The chemical problem posed by this site on the target, an ABM domain-containing protein from Actinomycetota, was one of mixed character. Charged helix residues lay beside a short run of proline, serine, glutamine and small apolar side chains, and part of the peptide backbone was open to hydrogen bonding. A binder had to satisfy polar groups and cover greasy ones within the same small area. The binder was an antibody Fv. Every structure and every outcome described here was computed, none was measured, and whether any of these designs binds is unknown.

Target sequence: MHAVVARSTINDFERGRQYLREKGIPSISQAPGFVAAQWVRLDEKTGTSMLTFESEEAANAAAEMLRTNPPAGDAVTINSIEVGEVVERV

Starting design, heavy and light variable domains: VH: QVHLVQSGSELKKPGASVKVSCKASGYEYPLFNVKWVRQAPGQGLEWMGWINDFLNKTAYAQGFTGRFVFSLDTSVDTAFLEISSLKTEDTGIYYCATRVVDIDKIDEDGGSYLDVWGRGTLVTVSS VL: QSVLTQPPSASGTPGQSVNISCSGSSSSIGDRVIYWYQQLPGTAPKLLIYREKPGSSGVPDRFSGSKSDTSASLAISGLRSEDEADYYCATLDLKTLKELFGGGTKLTVL

Co-folded model of the target and the binder:
Amino acid sequence: MHAVVARSTINDFERGRQYLREKGIPSISQAPGFVAAQWVRLDEKTGTSMLTFESEEAANAAAEMLRTNPPAGDAVTINSIEVGEVVERV
Amino acid sequence: QVHLVQSGSELKKPGASVKVSCKASGYEYPLFNVKWVRQAPGQGLEWMGWINDFLNKTAYAQGFTGRFVFSLDTSVDTAFLEISSLKTEDTGIYYCATRVVDIDKIDEDGGSYLDVWGRGTLVTVSS
Amino acid sequence: QSVLTQPPSASGTPGQSVNISCSGSSSSIGDRVIYWYQQLPGTAPKLLIYREKPGSSGVPDRFSGSKSDTSASLAISGLRSEDEADYYCATLDLKTLKELFGGGTKLTVL
Repeated sequence: MHAVVARSTINDFERGRQYLREKGIPSISQAPGFVAAQWVRLDEKTGTSMLTFESEEAANAAAEMLRTNPPAGDAVTINSIEVGEVVERV
Repeated sequence: QVHLVQSGSELKKPGASVKVSCKASGYEYPLFNVKWVRQAPGQGLEWMGWINDFLNKTAYAQGFTGRFVFSLDTSVDTAFLEISSLKTEDTGIYYCATRVVDIDKIDEDGGSYLDVWGRGTLVTVSS
Repeated sequence: QSVLTQPPSASGTPGQSVNISCSGSSSSIGDRVIYWYQQLPGTAPKLLIYREKPGSSGVPDRFSGSKSDTSASLAISGLRSEDEADYYCATLDLKTLKELFGGGTKLTVL
């Protein structure tokens, strides 16, 4: 398993959360090889997420899409996107 | 309830073209992902490929990389399968299918399963 | 290329239990999620089993799935005449992201 790890700046939490519920979750949940996702608010302005996929190929496809077509307009700014191996999961 | 409504049966001659439609109704989200499955008379299910609007990609199974074209118009929640240069061996039932997302029940791991299927479109190719 | 192999047919009498097998290579089954579809005569396929569990609230609990390292099995207890159908296992090829279907098993209820 591999994960897409993003770090972001939250410019408008309520608009970002609404986008996630109406479009983000419904679309990522249909990506090939999708397993699970967590979006974490670290503080008022800082977020991180982990999108877990069954393979590196699936994770890389999702990461490429997120880099070229960032979601949520100006509500959330993605600062970094990295793909890594999931070492352990429960 | 979510339904995939497919266009009606088609009778075609070899060399013609056909376009099958698959429209989502009762779904509160855009149709982001559609998979196509062929079933020749008396045969099993044959996966043809998928179109995914999130990835902005299509994938075709071996044997479907030429005359078969998937498209998706999210403005009307309709997927299309176009088959050009029809052959008699293209005769069969063509299903569209998708995974339905319920945001209130996303507590399980995801997957590539197909929980909503169209009723199928019979395409008959004969001289 | 990965292949999912099913017996072409299976049979049982009303009230019996039957198992339908789905065999693959180590790369097609292993730790992967296996799906089962039911196709009643003249109808579209229906999701039956997802991760060894019924795929929808309308699937009776007498249908169940199991999996080992190289095979999956659909179990049907208390067979009924309406269970006469074709059954397909399926999975995702993790490298190509393409779907794999088994060849299907025709279940006859005698």

Binder residues carry the prefix H: or L:, numbered sequentially along each chain; residues without a prefix belong to the target. In the starting model, the heavy chain covered the stretch from Arg21 to Pro32, and the light chain reached Glu54, Ser55 and Ala58. Replacements were tried in groups, each on the working design, meaning the best design so far.

## Trial 1

The replacements were H:F32T/G110V/S112G. Predicted affinity was essentially unchanged, and the working design stayed as it was. H:Phe32, in CDR-H1, had packed against Lys23, Pro26 and Ser27. In CDR-H3, H:Gly110 had shared a backbone-to-backbone hydrogen bond with Val35, while H:Ser112 had only grazed Gly33. The variant's placement was not modelled reliably, so its new contacts could not be read. Threonine is smaller than phenylalanine and might have been expected to cover less; the contacts do not explain why no loss appeared.

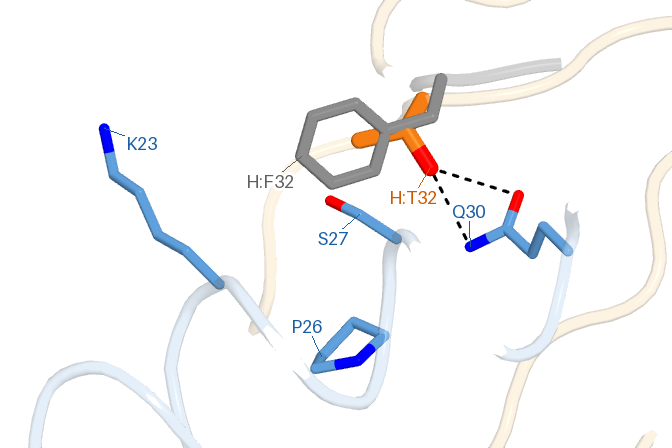
Close-up of H:F32T near target residues Lys23, Pro26, Ser27 and Gln30, with the old side chain gray, the new one orange and the target blue. Only one of the repeated predictions is pictured each time, with dashes for its possible hydrogen bonds; the discussion ignores those that don't recur across predictions.

## Trial 2

H:Y29H/G111S was combined with L:L94F. The set was predicted to be tolerated, with no real change, and was not carried forward. H:Tyr29, in CDR-H1, had packed on Glu22 and Pro26; histidine kept only Pro26. H:Gly111 lost a marginal contact with Phe34 on becoming serine. In CDR-L3, L:Phe94 retained the packing on Glu54 and the backbone hydrogen bond to Ser55, and added packing on Ser55. H:Tyr113 also gained a hydrogen bond to the backbone of Val35. These small gains and losses may have offset one another.

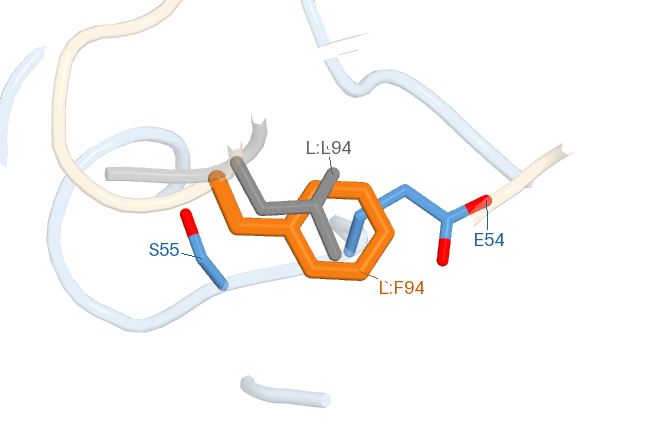
Close-up of L:L94F beside target residues Glu54 and Ser55.

## Trial 3

This trial joined H:Y27F/N52I/L55A with L:L94R. The modelled interaction became weaker, and the working design was kept. H:Tyr27 had hydrogen-bonded to Gln30, and the side chain of H:Asn52, in CDR-H2, to the backbone of Gln30. H:Leu55 had packed on Pro32 and Ala61, and L:Leu94 on Glu54. No dependable pose emerged for the variant. Neither phenylalanine nor isoleucine has a side chain able to hydrogen-bond, so both polar links were probably lost, but the four replacements cannot be separated.

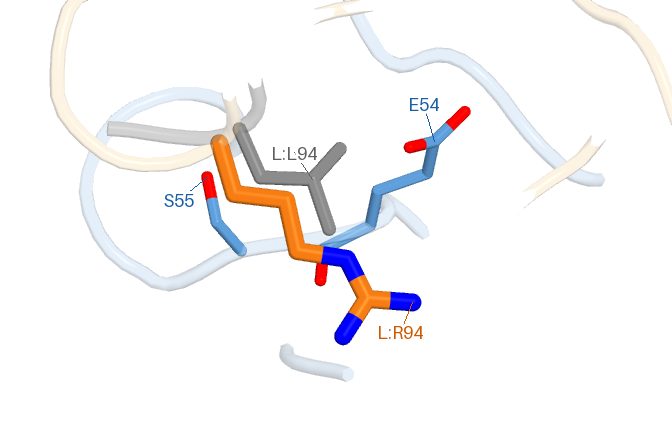
Close-up of L:L94R beside target residues Glu54 and Ser55.

## Trial 4

The replacements were H:L31I/F32Y and L:D31R. Predicted affinity increased by a large margin, and all three were carried forward. H:Tyr32 kept the packing on Pro26 and Ser27, exchanged Lys23 for Gln30, and made a backbone hydrogen bond to Gln30. H:Ile31 came just within reach of Gln30, whereas L:31 had no steady contact before or after. Elsewhere, the backbone of H:Pro30 bonded to Gln30, H:Asn52 packed on Pro32, and H:Leu55 reached Ala31. Tyrosine keeps an aromatic ring and adds a polar group, which plausibly suited this mixed surface, though its share of the gain was not isolated.

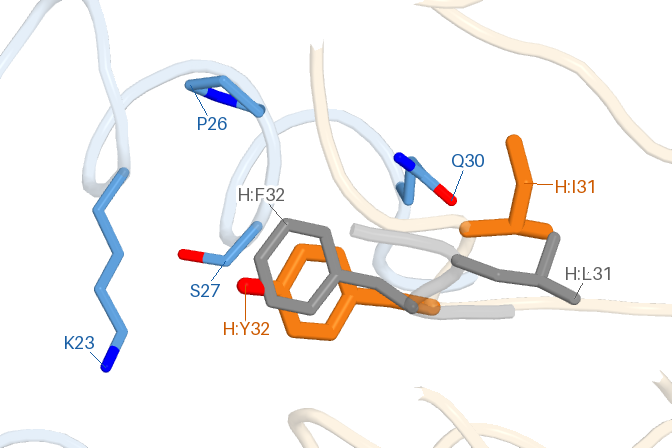
Close-up of H:F32Y and H:L31I near target residues Lys23, Pro26, Ser27 and Gln30.

## Trial 5

H:Y32Q/I106F and L:L94F were tested together. Predicted affinity decreased, so none was kept. H:Gln32 hydrogen-bonded to Ser27 and held its backbone bond to Gln30, but its packing shrank to Ser27 alone. In CDR-H3, H:Phe106 left Ile25 for Phe34. L:Phe94 made the same contacts as in Trial 2. The packing of H:Asn52 on Pro32 and of H:Leu55 on Ala31 also disappeared. Glutamine has no aromatic ring, which may account for the lost contact with Pro26.

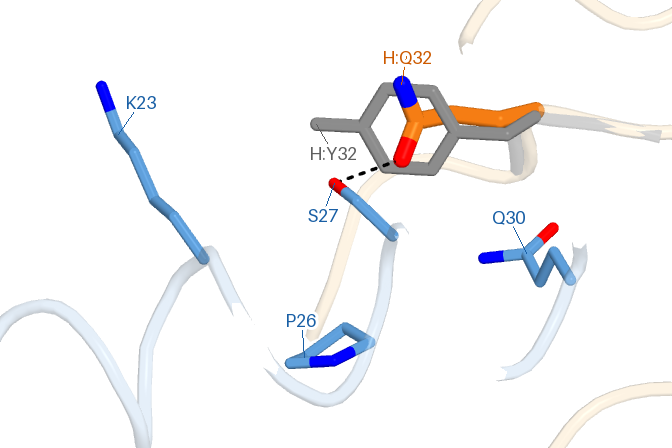
Close-up of H:Y32Q near target residues Lys23, Pro26, Ser27 and Gln30.

## Trial 6

The set was H:P30T/L55F/S112Y with L:K98S. It was predicted to be strongly damaging and was dropped. H:Leu55 had packed on Ala31, Pro32 and Ala61, and the backbone of H:Pro30 had bonded to Gln30; H:Ser112 and L:Lys98 had no steady contact to lose. The model gave no trustworthy placement for the variant. Phenylalanine is bulkier than leucine and may have fitted poorly among these small residues, but the other replacements could equally have contributed.

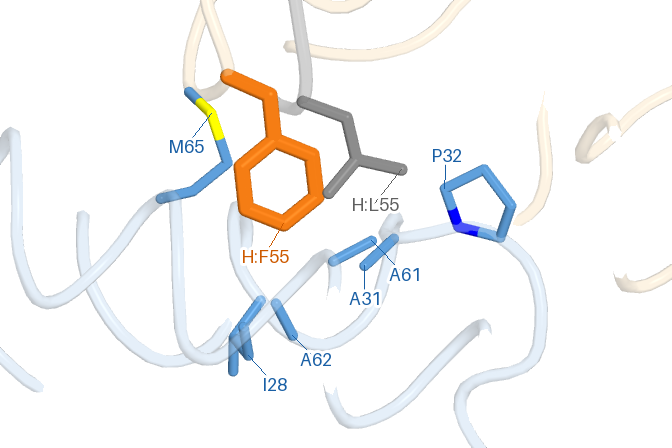
Close-up of H:L55F near target residues Ile28, Ala31, Pro32, Ala61, Ala62 and Met65.

## Trial 7

Here H:N52A/I106F/Y113F were introduced. The modelled interaction became much weaker, and the working design stood. H:Ala52 still packed on Pro32 but lost the hydrogen bond to the backbone of Gln30. H:Phe106 gave up Ile25 for a faint contact with Arg21, and H:Phe113 packed on Phe34. H:Tyr29 and H:Asn33 gained hydrogen bonds to the backbones of Arg21 and Gln30, while H:Leu55 lost Ala31. Alanine has no polar side-chain group to replace the lost bond, a likely part of the cost.

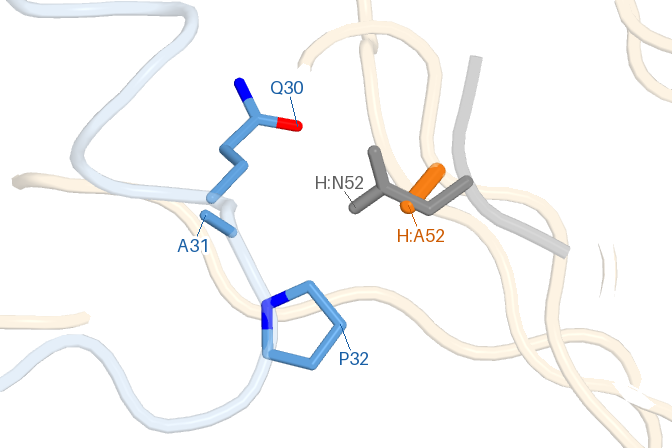
Close-up of H:N52A near target residues Gln30, Ala31 and Pro32.

## Trial 8

H:P30S/D109G and L:K98L came next. Predicted affinity increased, and the three replacements joined the working design. H:Ser30 made the same backbone hydrogen bond to Gln30 as proline had. H:109 and L:98 had no steady target contact either before or after. The only recorded gain was packing of the unaltered L:Leu94 on Ser55, which hardly explains the improvement.

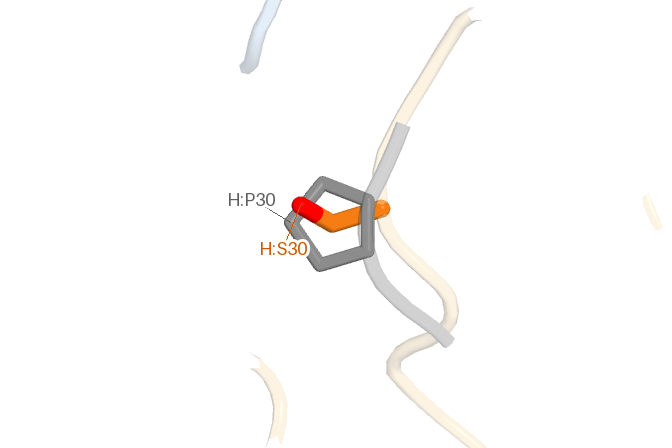
Close-up of H:P30S, with no target residue close enough to be drawn.

## Trial 9

The replacements were H:I31N/Y32N/L55P and L:L94V. Together they were predicted to be severely damaging, and none was retained. H:Tyr32 had packed on Pro26, Ser27 and Gln30, with its backbone bonded to Gln30. H:Leu55 had covered Pro32, Ala61 and Met65, and L:Leu94 had packed on Glu54 and Ser55. The variant's pose was unreliable. Asparagine lacks tyrosine's ring and would probably have covered less at H:32, but no single replacement can be blamed.

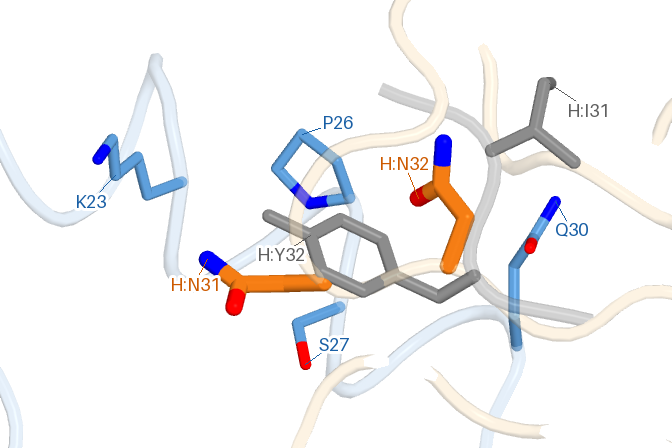
Close-up of H:Y32N and H:I31N near target residues Lys23, Pro26, Ser27 and Gln30.

## Trial 10

H:R99H was combined with L:R51K/L94Y/L97M. Predicted affinity fell sharply, and the working design was unchanged. L:Arg51, in CDR-L2, had formed a salt bridge with Glu54; L:Lys51 made only slight contact with Glu54 and Val35. L:Tyr94 kept its packing but lost the backbone hydrogen bond to Ser55. H:His99 and L:Met97 reproduced the old contacts. H:Asn52 also lost Pro32, and H:Phe54 lost Ala62. Losing the charge pairing with Glu54 probably hurt, even though lysine is also positively charged.

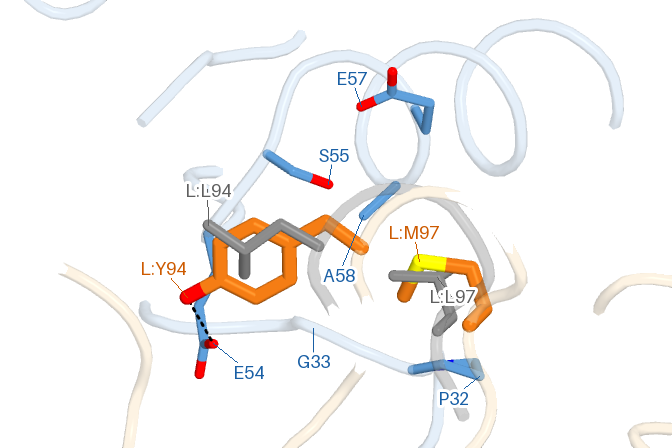
Close-up of L:L97M and L:L94Y near target residues Pro32, Gly33, Glu54, Ser55, Glu57 and Ala58.

## Trial 11

This trial paired H:Y27F/Y29F with L:L92Y. The modelled interaction weakened greatly, and the set was discarded. H:Tyr27 had lightly touched Pro26 and Gln30, H:Tyr29 had packed on Glu22 and Pro26, and L:Leu92 on Glu54. No reliable new pose was available. Phenylalanine keeps tyrosine's ring and lacks only its hydroxyl, so the earlier contacts do not explain so large a drop.

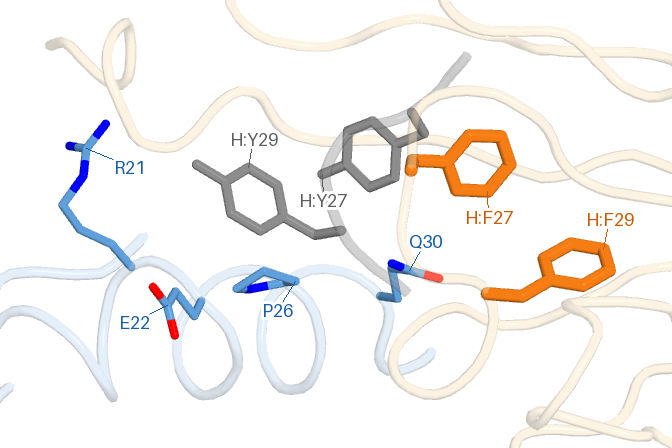
Close-up of H:Y29F and H:Y27F, laid onto the earlier design's pose, near target residues Arg21, Glu22, Pro26 and Gln30.

## Trial 12

H:Y29M/W50Y and L:L92N were tried. They were predicted to be highly damaging as a group and were not adopted. H:Met29 kept Pro26 but lost Glu22, H:Tyr50 still packed on Pro32, and L:Asn92 held only a weak contact with Glu54. H:Phe54 also lost Ala62. Asparagine is smaller and more polar than leucine, which fits the thinner packing at L:92.

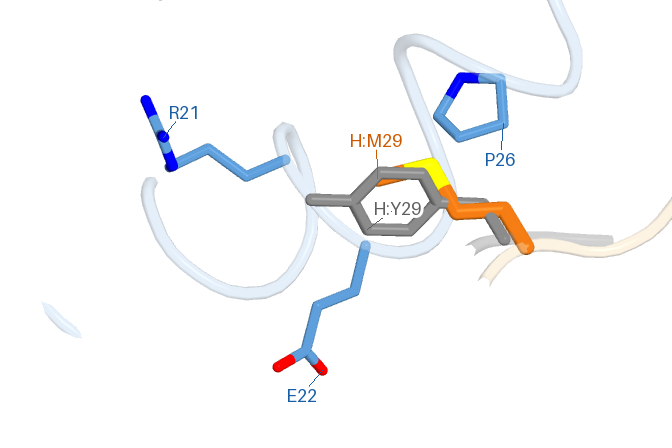
Close-up of H:Y29M near target residues Arg21, Glu22 and Pro26.

## Trial 13

The replacements were H:Y27D/I31F/I103F. Predicted affinity dropped heavily, and the working design remained in place. H:Asp27 made no steady contact, H:Phe31 still only brushed Gln30, and H:Phe103 kept Ile25 but lost Pro26. Unaltered residues suffered too: H:Tyr29 lost both Glu22 and Pro26, and H:Val100 lost Gln30. Exchanging an aromatic residue for a charged one at H:27 may have disturbed this edge of the interface.

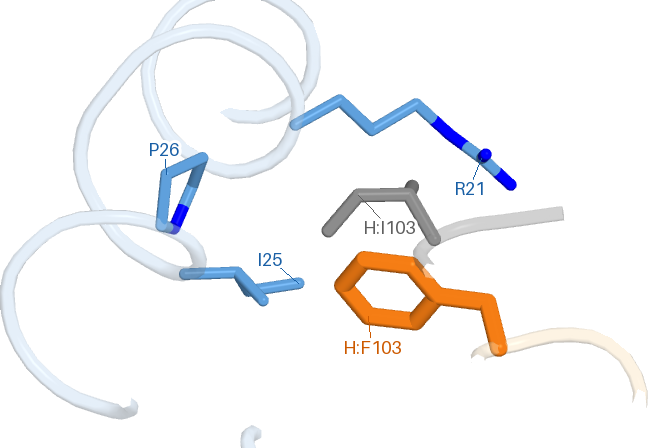
Close-up of H:I103F near target residues Arg21, Ile25 and Pro26.

## Trial 14

H:N33R/V100A and L:L97Y were combined. The result was predicted to be strongly damaging, and nothing was carried forward. H:Asn33 had packed on Gln30 and bonded to it through its backbone, H:Val100 had packed on the same residue, and L:Leu97 had packed on Pro32 and Ala58. The variant had no dependable pose. Arginine and tyrosine are much larger than the residues they replaced, so crowding is a possible cause.

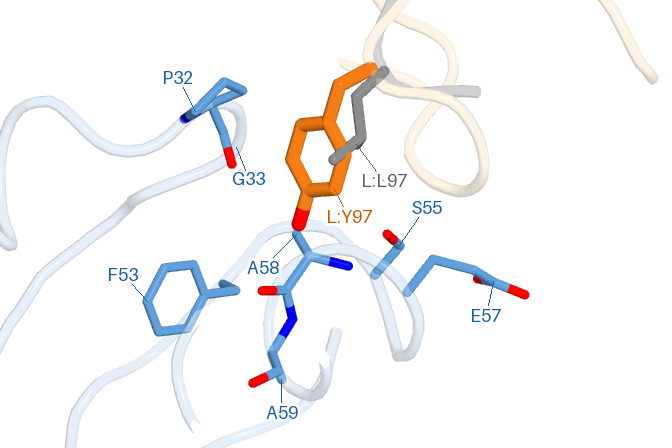
Close-up of L:L97Y, laid onto the earlier design's pose, near target residues Pro32, Gly33, Phe53, Ser55, Glu57, Ala58 and Ala59.

## Trial 15

The set was H:N52Y/V100L/D107E/L114I. It was predicted to be advantageous, and all four entered the working design. H:Tyr52 exchanged the hydrogen bond to the backbone of Gln30 for one to the backbone of Ser27, and packed on Gln30, Ala31 and Pro32. H:Leu100 still packed on Gln30; H:107 and H:114 had no steady contact throughout. H:Asn33 gained a side-chain bond to the backbone of Gln30 and L:Leu97 gained Gly33, while H:Phe54 lost Ile28, Ala31 and Ala62. Tyrosine offers both a broad ring and a polar group, a likely advantage at H:52.

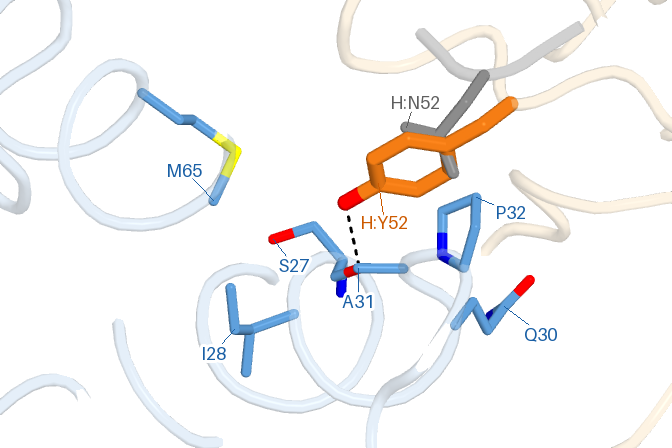
Close-up of H:N52Y near target residues Ser27, Ile28, Gln30, Ala31, Pro32 and Met65.

## Trial 16

H:I31L/N33T/R99E/I103V were tested. Predicted affinity was essentially unchanged, so the working design was kept. H:Thr33 preserved every contact of asparagine with Gln30, and H:Leu31 matched isoleucine. H:Glu99 lightly touched Ser29 and Gln30. H:Val103 exchanged Pro26 for Arg21, to which its backbone bonded. H:Val101 gained Ile25 and H:Tyr113 gained Phe34, but L:Leu97 lost Ala58. Threonine, like asparagine, is small and polar, consistent with its being tolerated.

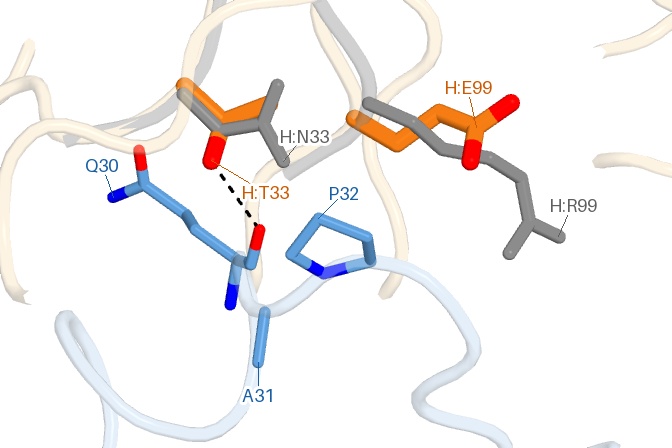
Close-up of H:N33T and H:R99E near target residues Gln30, Ala31 and Pro32.

## Final design

The best design overall was the one set in Trial 15. It combined the replacements of Trials 4, 8 and 15, and its modelled interaction was far stronger than that of the starting design.

Final design, heavy and light variable domains: VH: QVHLVQSGSELKKPGASVKVSCKASGYEYSIYNVKWVRQAPGQGLEWMGWIYDFLNKTAYAQGFTGRFVFSLDTSVDTAFLEISSLKTEDTGIYYCATRLVDIDKIEEGGGSYIDVWGRGTLVTVSS VL: QSVLTQPPSASGTPGQSVNISCSGSSSSIGRRVIYWYQQLPGTAPKLLIYREKPGSSGVPDRFSGSKSDTSASLAISGLRSEDEADYYCATLDLKTLLELFGGGTKLTVL

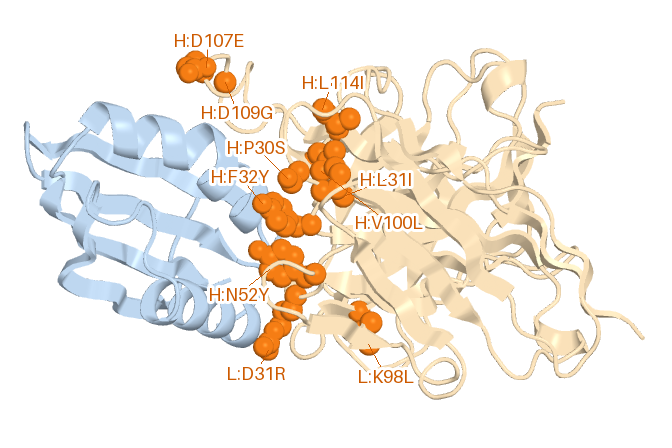
The whole final complex, with the target pale blue, the binder pale orange and the side chains that differ from the start shown as orange spheres.

## What this target wants from a binder

The predictions favor a heavy chain centered on Pro26 to Pro32. At H:32 and H:52 they favor tyrosine, which can pack on proline and glutamine while offering polarity. Glutamine or asparagine at H:32, and isoleucine or alanine at H:52, appeared only in sets that lost ground. H:33 seems to need a small polar residue beside Gln30: threonine was tolerated, whereas arginine came with a large loss. Tyrosine is the safer choice at H:29, although histidine was tolerated once. Leucine is favored at H:55, since alanine, phenylalanine and proline all accompanied losses.

On the light chain, the predictions favor arginine at L:51 to pair with Glu54, and leucine at L:92 and L:97 for compact apolar packing. L:94 also suits leucine; phenylalanine there gave mixed results. What to avoid, on this evidence, is excess bulk near Ala58 and Ala61, and the loss of polar groups facing the Gln30 backbone. Because replacements were always grouped, each of these preferences is an inference and not an isolated effect.